Target: GAF domain-containing protein from Pontiella, MLTYLNASSIATPNWIGWNMSKNKTMDTKCLLEALSSIASKLCSSNGEEALYEILSTLGIAVGVDRTYLFDFTITADGNLIASQRAEWVEVGQERQIANPELQNFDMEASGFSDWNERMLAGEVIASLTSHLPAAQQEVLREKQGILSIVFVPVFSKGKLWGAIGYDDCSTEREWKHEEIEALRIASSIVGVLCYES

Starting nanobody, numbered sequentially along the chain: QVQLVESGGGLVQAGGSLRLSCAASGRTSSIYAMGWFRQAPGKERDIVAAIITGIGFTYYADSVKGRFTISRDNAKNTVYLQMNSLKPEDTAVYYCNARSRDPETLENLASWGQGTQVTVSS

Computed backbone of the complex, before any changes:
């Protein structure tokens, strides 16, 4: 005779219960609520301490598998040297925060030189990784399992400071213009409230 | 390493209300999210609501938006689920869970609690 508790507990892996991004679509109302919560938190506390909660809130609201923050060092020739400072991952996804290849990542040497001009210009990069050049696919798709990416510049005091990234590692998600613009707003909030004080 | 105890379930008529509680104990210092889940017979366990503890952002499944409210007692590592306008299809075992961050290595996954039965009669 099986007990009720034993049968129920054995059948449910932890990661299945936490899948808040089942549909992998951005709910505009949910994102507005996320932005409001982030702005309120940053007005009342140290932004660096809140970074993990900010990234998790954005990841959940956007419905992606990873969110992360890179900072940039800009060389004299305009190349970006990127280092990952923080990361949130959905349950069951591989973390990259300890990956040494994402520290002092040379954008030009790695085949990302076209991203330098775009980031400096304030452009959002949003793409299926299968549509990117082969060198970029090697880094993003083959090594990290990323199927769709948004990479949004973060400005501080009018200068490019870094970027917030959003990874879908589960589906080849297309990105709508209104979704991209909402993520641009999120980056502006982070840049002003975390890095202009 | 986090222990969760759900309470507050019971039998209620359609249109009624219940308030569930979930108390977390153990290594709770790095909890960054808590949530309510439910499992009806023959169904998978699905998320109902979640809260990001420090920032206060809340998430709701579409089927419960406007009827259920998740909240947290910051001092006690306790979350609540206020369930209003209950429907027979809300009948399930309700579970709490928490996600913890690990500073360098991994987010800890809390063990599932025993759950609390909610039965909504028509």
């Amino acid at each position: 005779m099986l007990t009720y508790l034993n049968a129920s507990s054995i059948a449910t892996p932890n990661w299945i219960g936490w899948n808040m991004s089942k549909n992998k679509t951005m709910d505009t109302k949910c994102l507005l609520e996320a932005l409001s919560s982030i702005a309120s938190k940053l007005c009342s506390s140290n932004g660096e301490e809140a970074l993990y909660e900010i990234l998790s809130t954005l990841g959940i609201a956007v419905g992606v598998d990873r969110t992360y923050l890179f900072d940039f060092t800009i060389t004299a020739d305009g190349n970006l040297i990127a280092s990952q400072r923080a990361e949130w991952v959905e349950v069951g996804q591989e973390r990259q925060i300890a990956n040494p290849e994402l520290q002092n990542f040379d954008m030009e040497a790695s085949g990302f030189s076209d991203w330098n001009e775009r980031m400096l210009a304030g452009e959002v990069i949003a793409s299926l990784t299968s549509h990117l050049p082969a060198a970029q696919q090697e880094v993003l798709r083959e090594k990290q399992g990323i199927l769709s990416i948004v990479f949004v510049p973060v400005f501080s005091k009018g200068k490019l400071w870094g970027a917030i990234g959003y990874d879908d590692c589960s589906t080849e998600r297309e990105w709508k213009h209104e979704e991209i613009e909402a993520l641009r707003i999120a980056s502006s909030i982070v840049g002003v409230l975390c890095y202009e004080s | 390493q986090v222990q969760l105890v759900e309470s507050g379930g019971g039998l209620v008529q359609a249109g009624g209300s219940l308030r569930l509680s979930c108390a977390a104990s153990g290594r709770t210092s790095s909890i960054y999210a808590m949530g309510w889940f439910r499992q009806a017979p023959g169904k998978e366990r699905d998320i109902v609501a979640a809260i990001i503890t420090g920032i206060g952002f809340t998430y709701y499944a579409d089927s419960v938006k406007g009827r259920f409210t998740i909240s947290r007692d910051n001092a006690k590592n306790t979350v609540y689920l206020q369930m209003n306008s209950l429907k027979p299809e809300d009948t399930a075992v309700y579970y709490c869970n928490a996600r913890s961050r690990d500073p360098e290595t991994l987010e800890n996954l809390a063990s599932w609690g025993q759950g609390t039965q909610v039965t909504v009669s028509s």

Every structure and binding effect described here is computed by a model; none is an experimental finding.

## G35S with R99Q

Problem: The template is the starting nanobody. Its Gly35, in CDR1, only grazes the target's Trp18. Its Arg99, in CDR3, packs against the target's Trp18 and Val91, hydrogen-bonds to the backbone of Val89 and forms a salt bridge with Glu90. Which direction does the predicted affinity for the target move with G35S and R99Q together?

Solution: Downward, and by a wide margin. The model no longer settles on a trustworthy interface, so there are no new contacts to read. Gln99 is neutral and cannot keep the salt bridge to Glu90, which may be part of the loss, but the pair does not separate the two substitutions. The template stays as it was.

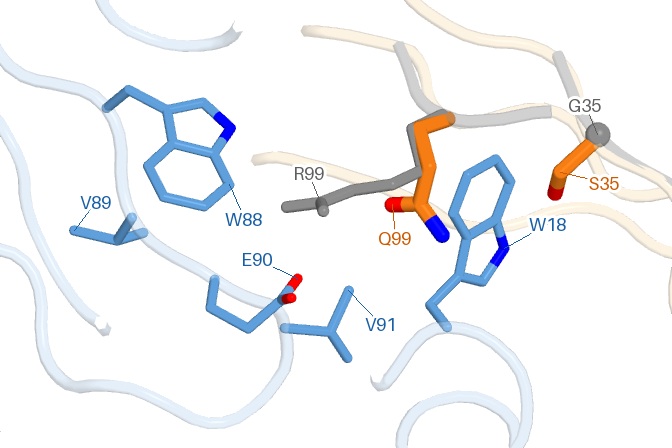
R99Q and G35S near the target's Trp18, Trp88, Val89, Glu90 and Val91, with old side chains gray, new ones orange and target residues blue. Throughout, dashed lines are the polar contacts of just the one model drawn; a bond that most other predictions lack is treated as absent in the text.

## Y32F with R101G

Problem: Tyr32, in CDR1, packs on the target's Tyr52, Ser56 and Trp88 and hydrogen-bonds to Trp88. Arg101, in CDR3, packs on Tyr52. Can Y32F plus R101G be regarded as beneficial for predicted engagement of the target?

Solution: No, the pair is predicted to be detrimental, plainly so, and the binding mode becomes uncertain. Phe32 lacks the hydroxyl needed for the hydrogen bond, and Gly101 has no side chain to lay on Tyr52. Either loss could matter; the mutant cannot say which. The template is retained.

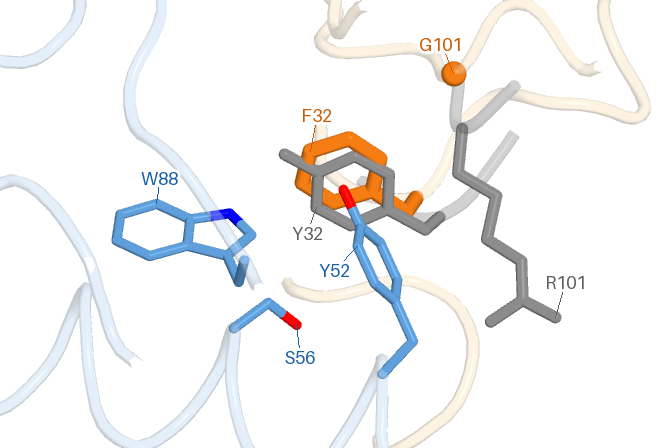
Y32F and R101G beside the target's Tyr52, Ser56 and Trp88.

## Y59W

Problem: Tyr59, in CDR2, makes a hydrogen bond to the backbone of the target's Met20. Would you be so kind as to tell me whether the Y59W mutant is predicted to bind more tightly or more loosely than the template?

Solution: More tightly, by a clear step. The pose shifts, and Trp59 now packs on the target's Met20, Lys24 and Ile60. The likely reason is that a larger aromatic surface buries more than the lost hydrogen bond was worth. Y59W enters the template.

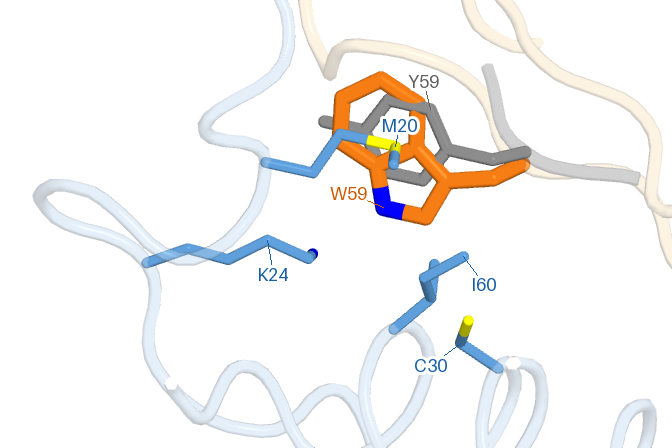
Y59W among the target's Met20, Lys24, Cys30 and Ile60.

## A50Q, R99L, L106T and E107G

Problem: Four substitutions arrive at once. Ala50, in CDR2, brushes the target's Trp18 and Met20. In CDR3, Arg99 still has its packing on Trp18 and Val91, its hydrogen bond to Val89 and its salt bridge to Glu90; Leu106 merely grazes Arg95; Glu107 has no lasting contact. Does this mutant represent an improvement in predicted binding?

Solution: Yes, a large predicted improvement, in a shifted pose. Gln50 packs on the target's Ile60, and Leu99 keeps only Val91. Thr106 becomes busy: its backbone hydrogen-bonds to Tyr52, Glu101 and Glu87, while its side chain hydrogen-bonds to Gln84 and packs on Arg85. Gly107 lightly touches Tyr52 and Glu87. Tyr32 gives up its hydrogen bond to Trp88 but gains packing on Glu53. A small polar Thr plausibly suits this polar edge better than Leu, though no single substitution can claim the credit. All four join the template.

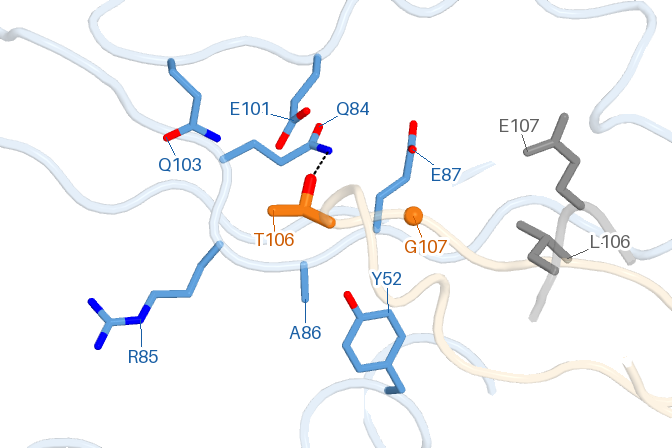
L106T and E107G near the target's Tyr52, Gln84, Arg85, Ala86, Glu87, Glu101 and Gln103.

## I55Y

Problem: Ile55, in CDR2, packs on the target's Ser37, Ile38, Lys41, Glu53 and Ile54, and its backbone hydrogen-bonds to Glu53. Which direction does predicted affinity move with I55Y?

Solution: Downward, steeply. The model loses its confidence in where the binder sits. Tyr is bulkier and more polar than Ile, so it may not fit the space Ile55 fills. The template keeps Ile55.

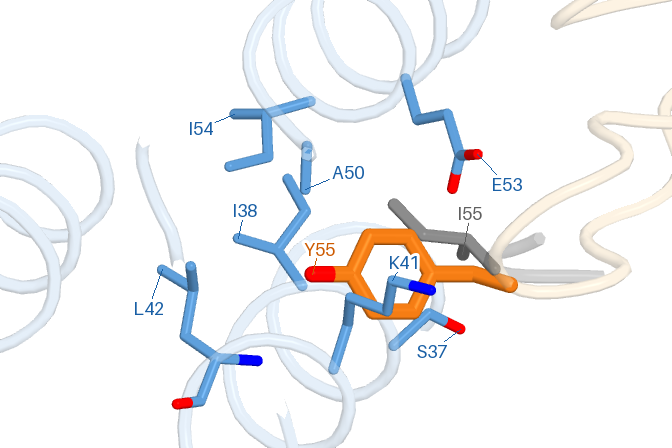
I55Y facing the target's Ser37, Ile38, Lys41, Leu42, Ala50, Glu53 and Ile54.

## G107N

Problem: Gly107, in CDR3, makes only light contact with the target's Tyr52 and Glu87. Can G107N be regarded as beneficial for predicted engagement?

Solution: No, it is predicted to be strongly detrimental. The pose shifts, and Asn107 lightly touches Gln93, Glu94 and Arg95 instead. Tyr32 regains its hydrogen bond to Trp88, and Gln50 gains one to Lys24, but Tyr32 loses Glu53 and Phe37 loses Val91. Perhaps there is little room for a side chain at 107; the contacts alone, gains among them, do not fully explain so large a drop. Gly107 stays in the template.

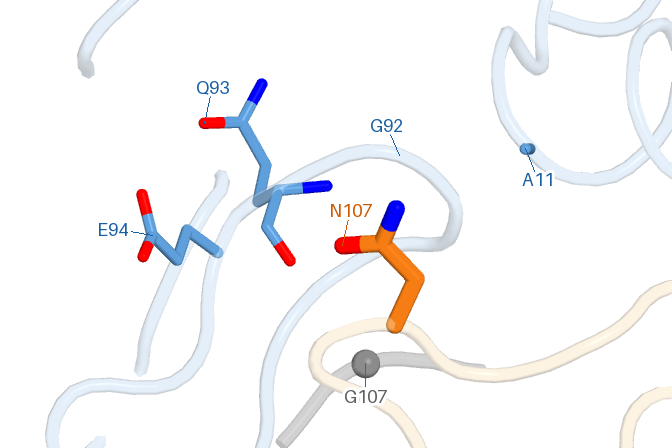
G107N and the target's Ala11, Gly92, Gln93 and Glu94.

## Y32P

Problem: In the current template, Tyr32 packs on the target's Tyr52, Glu53, Ser56 and Trp88. Would you kindly say whether the Y32P mutant is predicted to bind more tightly or more loosely?

Solution: Far more loosely, unfortunately, with no dependable pose. Pro has no aromatic ring to offer Tyr52 and Trp88, which probably contributes. The template is unchanged.

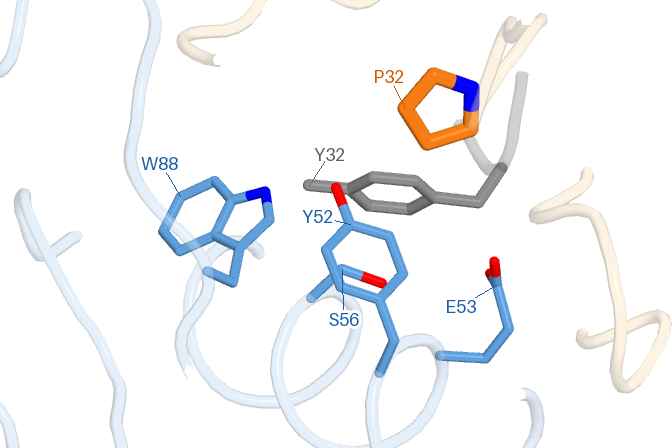
Y32P beside the target's Tyr52, Glu53, Ser56 and Trp88.

## R101P with L109F

Problem: Both positions are in CDR3. Arg101 packs on the target's Tyr52; Leu109 touches nothing steadily. Does the double mutant represent an improvement in predicted binding?

Solution: Yes, a clear predicted improvement. Yet Pro101 packs on Tyr52 just as Arg101 did, Phe109 still has no steady contact, and Glu44 even loses a hydrogen bond to the backbone of the target's Asn19. The contacts do not explain the gain, and the two substitutions are not separated. Both enter the template.

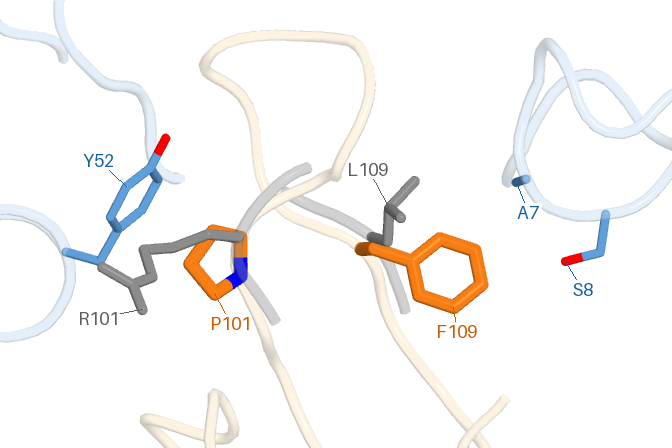
R101P and L109F near the target's Ala7, Ser8 and Tyr52.

## Y32R with F109Y

Problem: Tyr32 packs on the target's Tyr52, Glu53 and Ser56, while Phe109 has no steady partner. Which direction does predicted affinity move with Y32R and F109Y?

Solution: Downward, and far. Arg32 still packs on Tyr52 and Glu53, and Tyr109 grazes Arg95. Elsewhere, Gln50 loses its hydrogen bond to Glu90, Ile47 its packing on Glu90, and Ile55 its backbone hydrogen bond to Glu53. Arg's positive charge near Glu53 evidently does not make up for these losses in the model. The template stands.

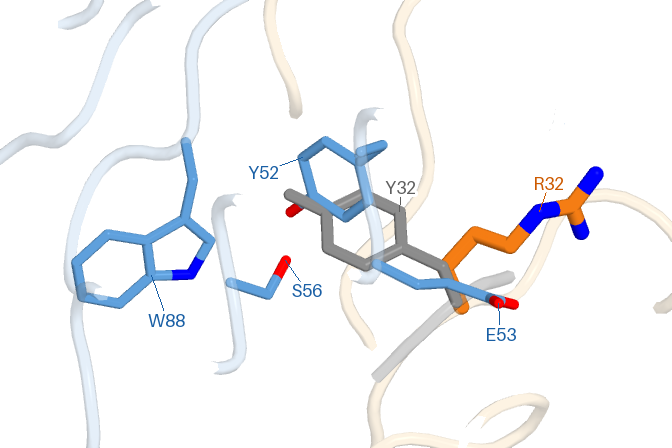
Y32R beside the target's Tyr52, Glu53, Ser56 and Trp88.

## Y32F with G107D

Problem: Tyr32 has the same three partners, and Gly107 lightly touches the target's Tyr52, Glu87 and Glu101. Can Y32F with G107D be regarded as beneficial for predicted engagement?

Solution: No, it is predicted to be strongly detrimental, and no reliable interface remains. Asp107 would bring negative charge close to Glu87 and Glu101, a probable source of repulsion. But neutral Asn fared badly here too, so charge is unlikely to be the whole story. The template does not change.

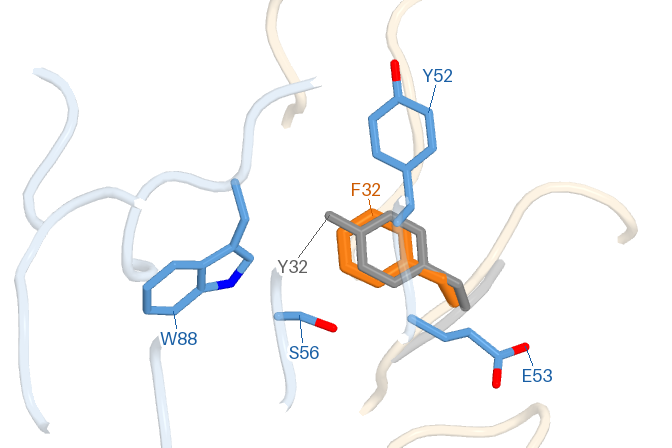
Y32F near the target's Tyr52, Glu53, Ser56 and Trp88.

## Y32V, F57I, L99W and T105S

Problem: Tyr32 is as before. Phe57, in CDR2, packs on the target's Cys30, Glu33, Ala34, Thr57, Ile60 and Ala61. In CDR3, Leu99 packs on Val91, and Thr105 grazes Tyr52 and Glu101. Is the fourfold mutant predicted to bind more tightly or more loosely than the template?

Solution: Much more loosely, and the pose is no longer trustworthy. Two aromatic rings disappear, at 32 and 57, a plausible cause, though four changes made together cannot be untangled. The template carries on.

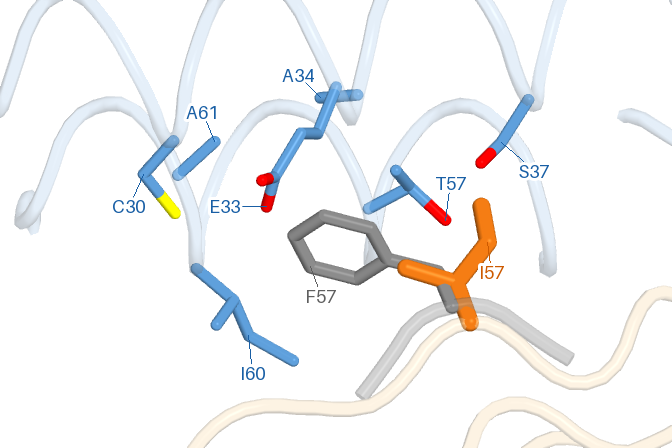
F57I facing the target's Cys30, Glu33, Ala34, Ser37, Thr57, Ile60 and Ala61.

## E104W with G107W

Problem: Glu104, in CDR3, has no steady contact; Gly107 has its light touches on Tyr52, Glu87 and Glu101. Does the double Trp mutant represent an improvement in predicted binding?

Solution: No, a large predicted regression. Trp104 still finds no steady partner. Trp107 packs on the target's Gly92, Gln93 and Glu94 and makes a backbone hydrogen bond to Arg95, but the pose shifts: Tyr32 loses Glu53, Phe37 loses Val91 and Arg45 loses Trp15. The bulk of Trp107 may be what displaces the binder. The template keeps Glu104 and Gly107.

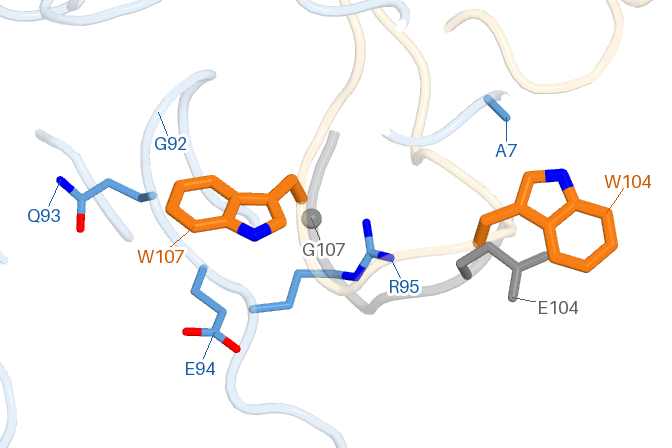
G107W and E104W near the target's Ala7, Gly92, Gln93, Glu94 and Arg95.

## Y32K

Problem: Tyr32 still packs on the target's Tyr52, Glu53 and Ser56. Which direction does predicted affinity move with Y32K alone?

Solution: Downward, by a large amount, and the model cannot place the binder with confidence. Lys could in principle attract Glu53, but it has no aromatic ring for Tyr52, and that lack is the likelier influence. Tyr32 remains in the template.

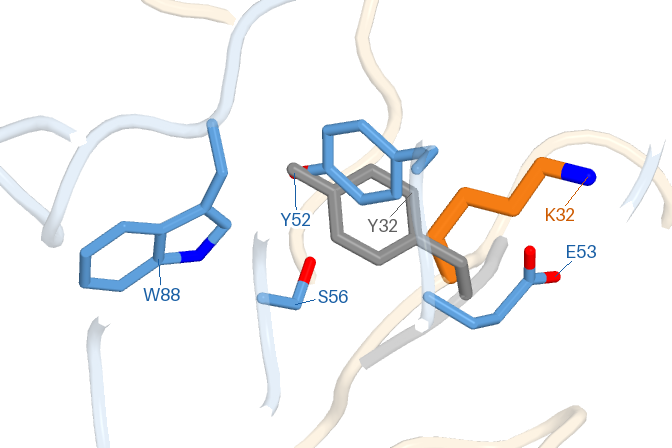
Y32K beside the target's Tyr52, Glu53, Ser56 and Trp88.

## F57W

Problem: Phe57 packs on the target's Cys30, Glu33, Ala34, Thr57, Ile60 and Ala61. Can exchanging it for a larger aromatic, F57W, be regarded as beneficial for predicted engagement?

Solution: No, it is predicted to be strongly detrimental. Trp57 keeps all six partners and adds a hydrogen bond to the backbone of Cys30. The pose shifts, however: Tyr32 loses Glu53, Phe37 loses Val91, and Arg45 loses its backbone hydrogen bond with Asn19. Trp's extra size may force that shift. The template retains Phe57.

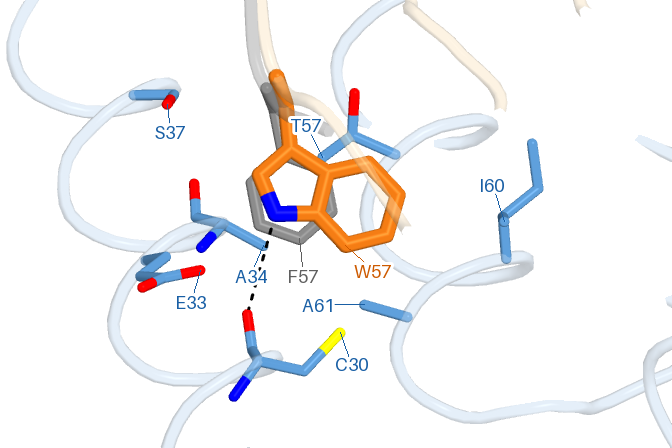
F57W among the target's Cys30, Glu33, Ala34, Ser37, Thr57, Ile60 and Ala61.

## G54R with F57L

Problem: Gly54, in CDR2, makes a backbone hydrogen bond to the target's Glu53, and Phe57 keeps its six partners. Is the G54R, F57L mutant predicted to bind more tightly or more loosely than the template?

Solution: Far more loosely, with no pose to rely on. Leu57 is smaller than Phe and not aromatic, so it probably fills the site less well; the part played by Arg54 is unknown. The template is unchanged.

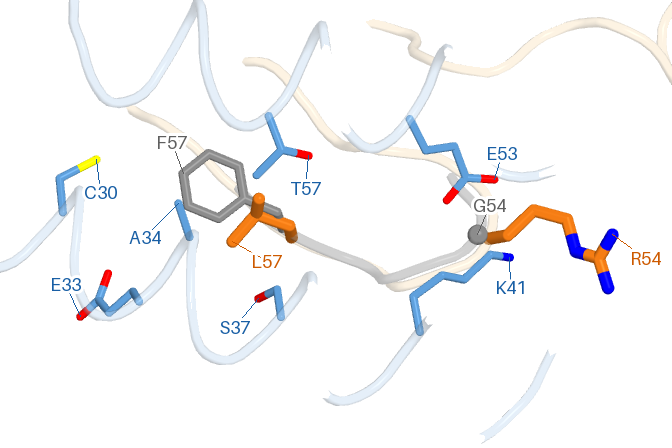
F57L and G54R near the target's Cys30, Glu33, Ala34, Ser37, Lys41, Glu53 and Thr57.

## What this target wants

The best predicted design is the template after R101P and L109F. It also carries A50Q, Y59W, R99L, L106T and E107G, and is predicted to bind far better than the starting nanobody: QVQLVESGGGLVQAGGSLRLSCAASGRTSSIYAMGWFRQAPGKERDIVAQIITGIGFTWYADSVKGRFTISRDNAKNTVYLQMNSLKPEDTAVYYCNALSPDPETTGNFASWGQGTQVTVSS

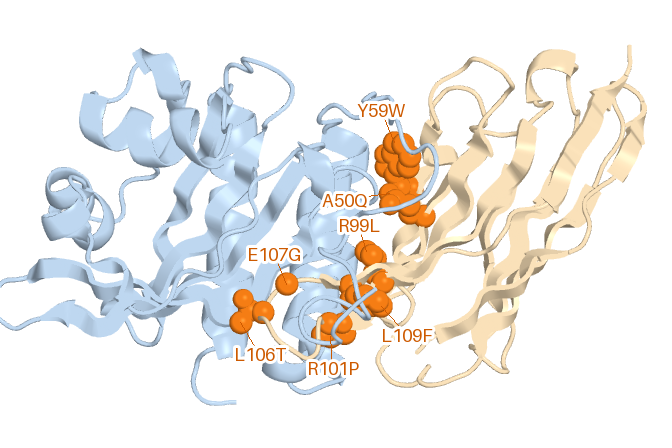
The whole final complex, with the target pale blue, the binder pale orange and the side chains that differ from the start shown as orange spheres.

So what do the predictions favor? In CDR1, keep Tyr32 against the target's Tyr52, Glu53 and Ser56: Pro and Lys each fail there alone, and Phe, Arg and Val fail in company. In CDR2, keep Phe57 over the patch from Cys30 to Ala61. Trp alone is predicted to be worse, and Ile and Leu do poorly alongside other changes. Keep a compact, greasy Ile at 55, and a broad aromatic Trp at 59 against Lys24 and Ile60.

In CDR3, Thr106 offers small, polar contact to Gln84, Arg85, Glu87 and Glu101, and Leu99 sits on Val91, but both arrived in a group, so their separate worth is unproven. The same caution covers Gln50, Pro101 and Phe109. Leave Gly at 107: Asn fails alone, and Asp and Trp fail in pairs. Above all, avoid judging a substitution by its own new contacts. Trp57 and Trp107 both gain some, yet the predicted binding falls as the rest of the interface shifts.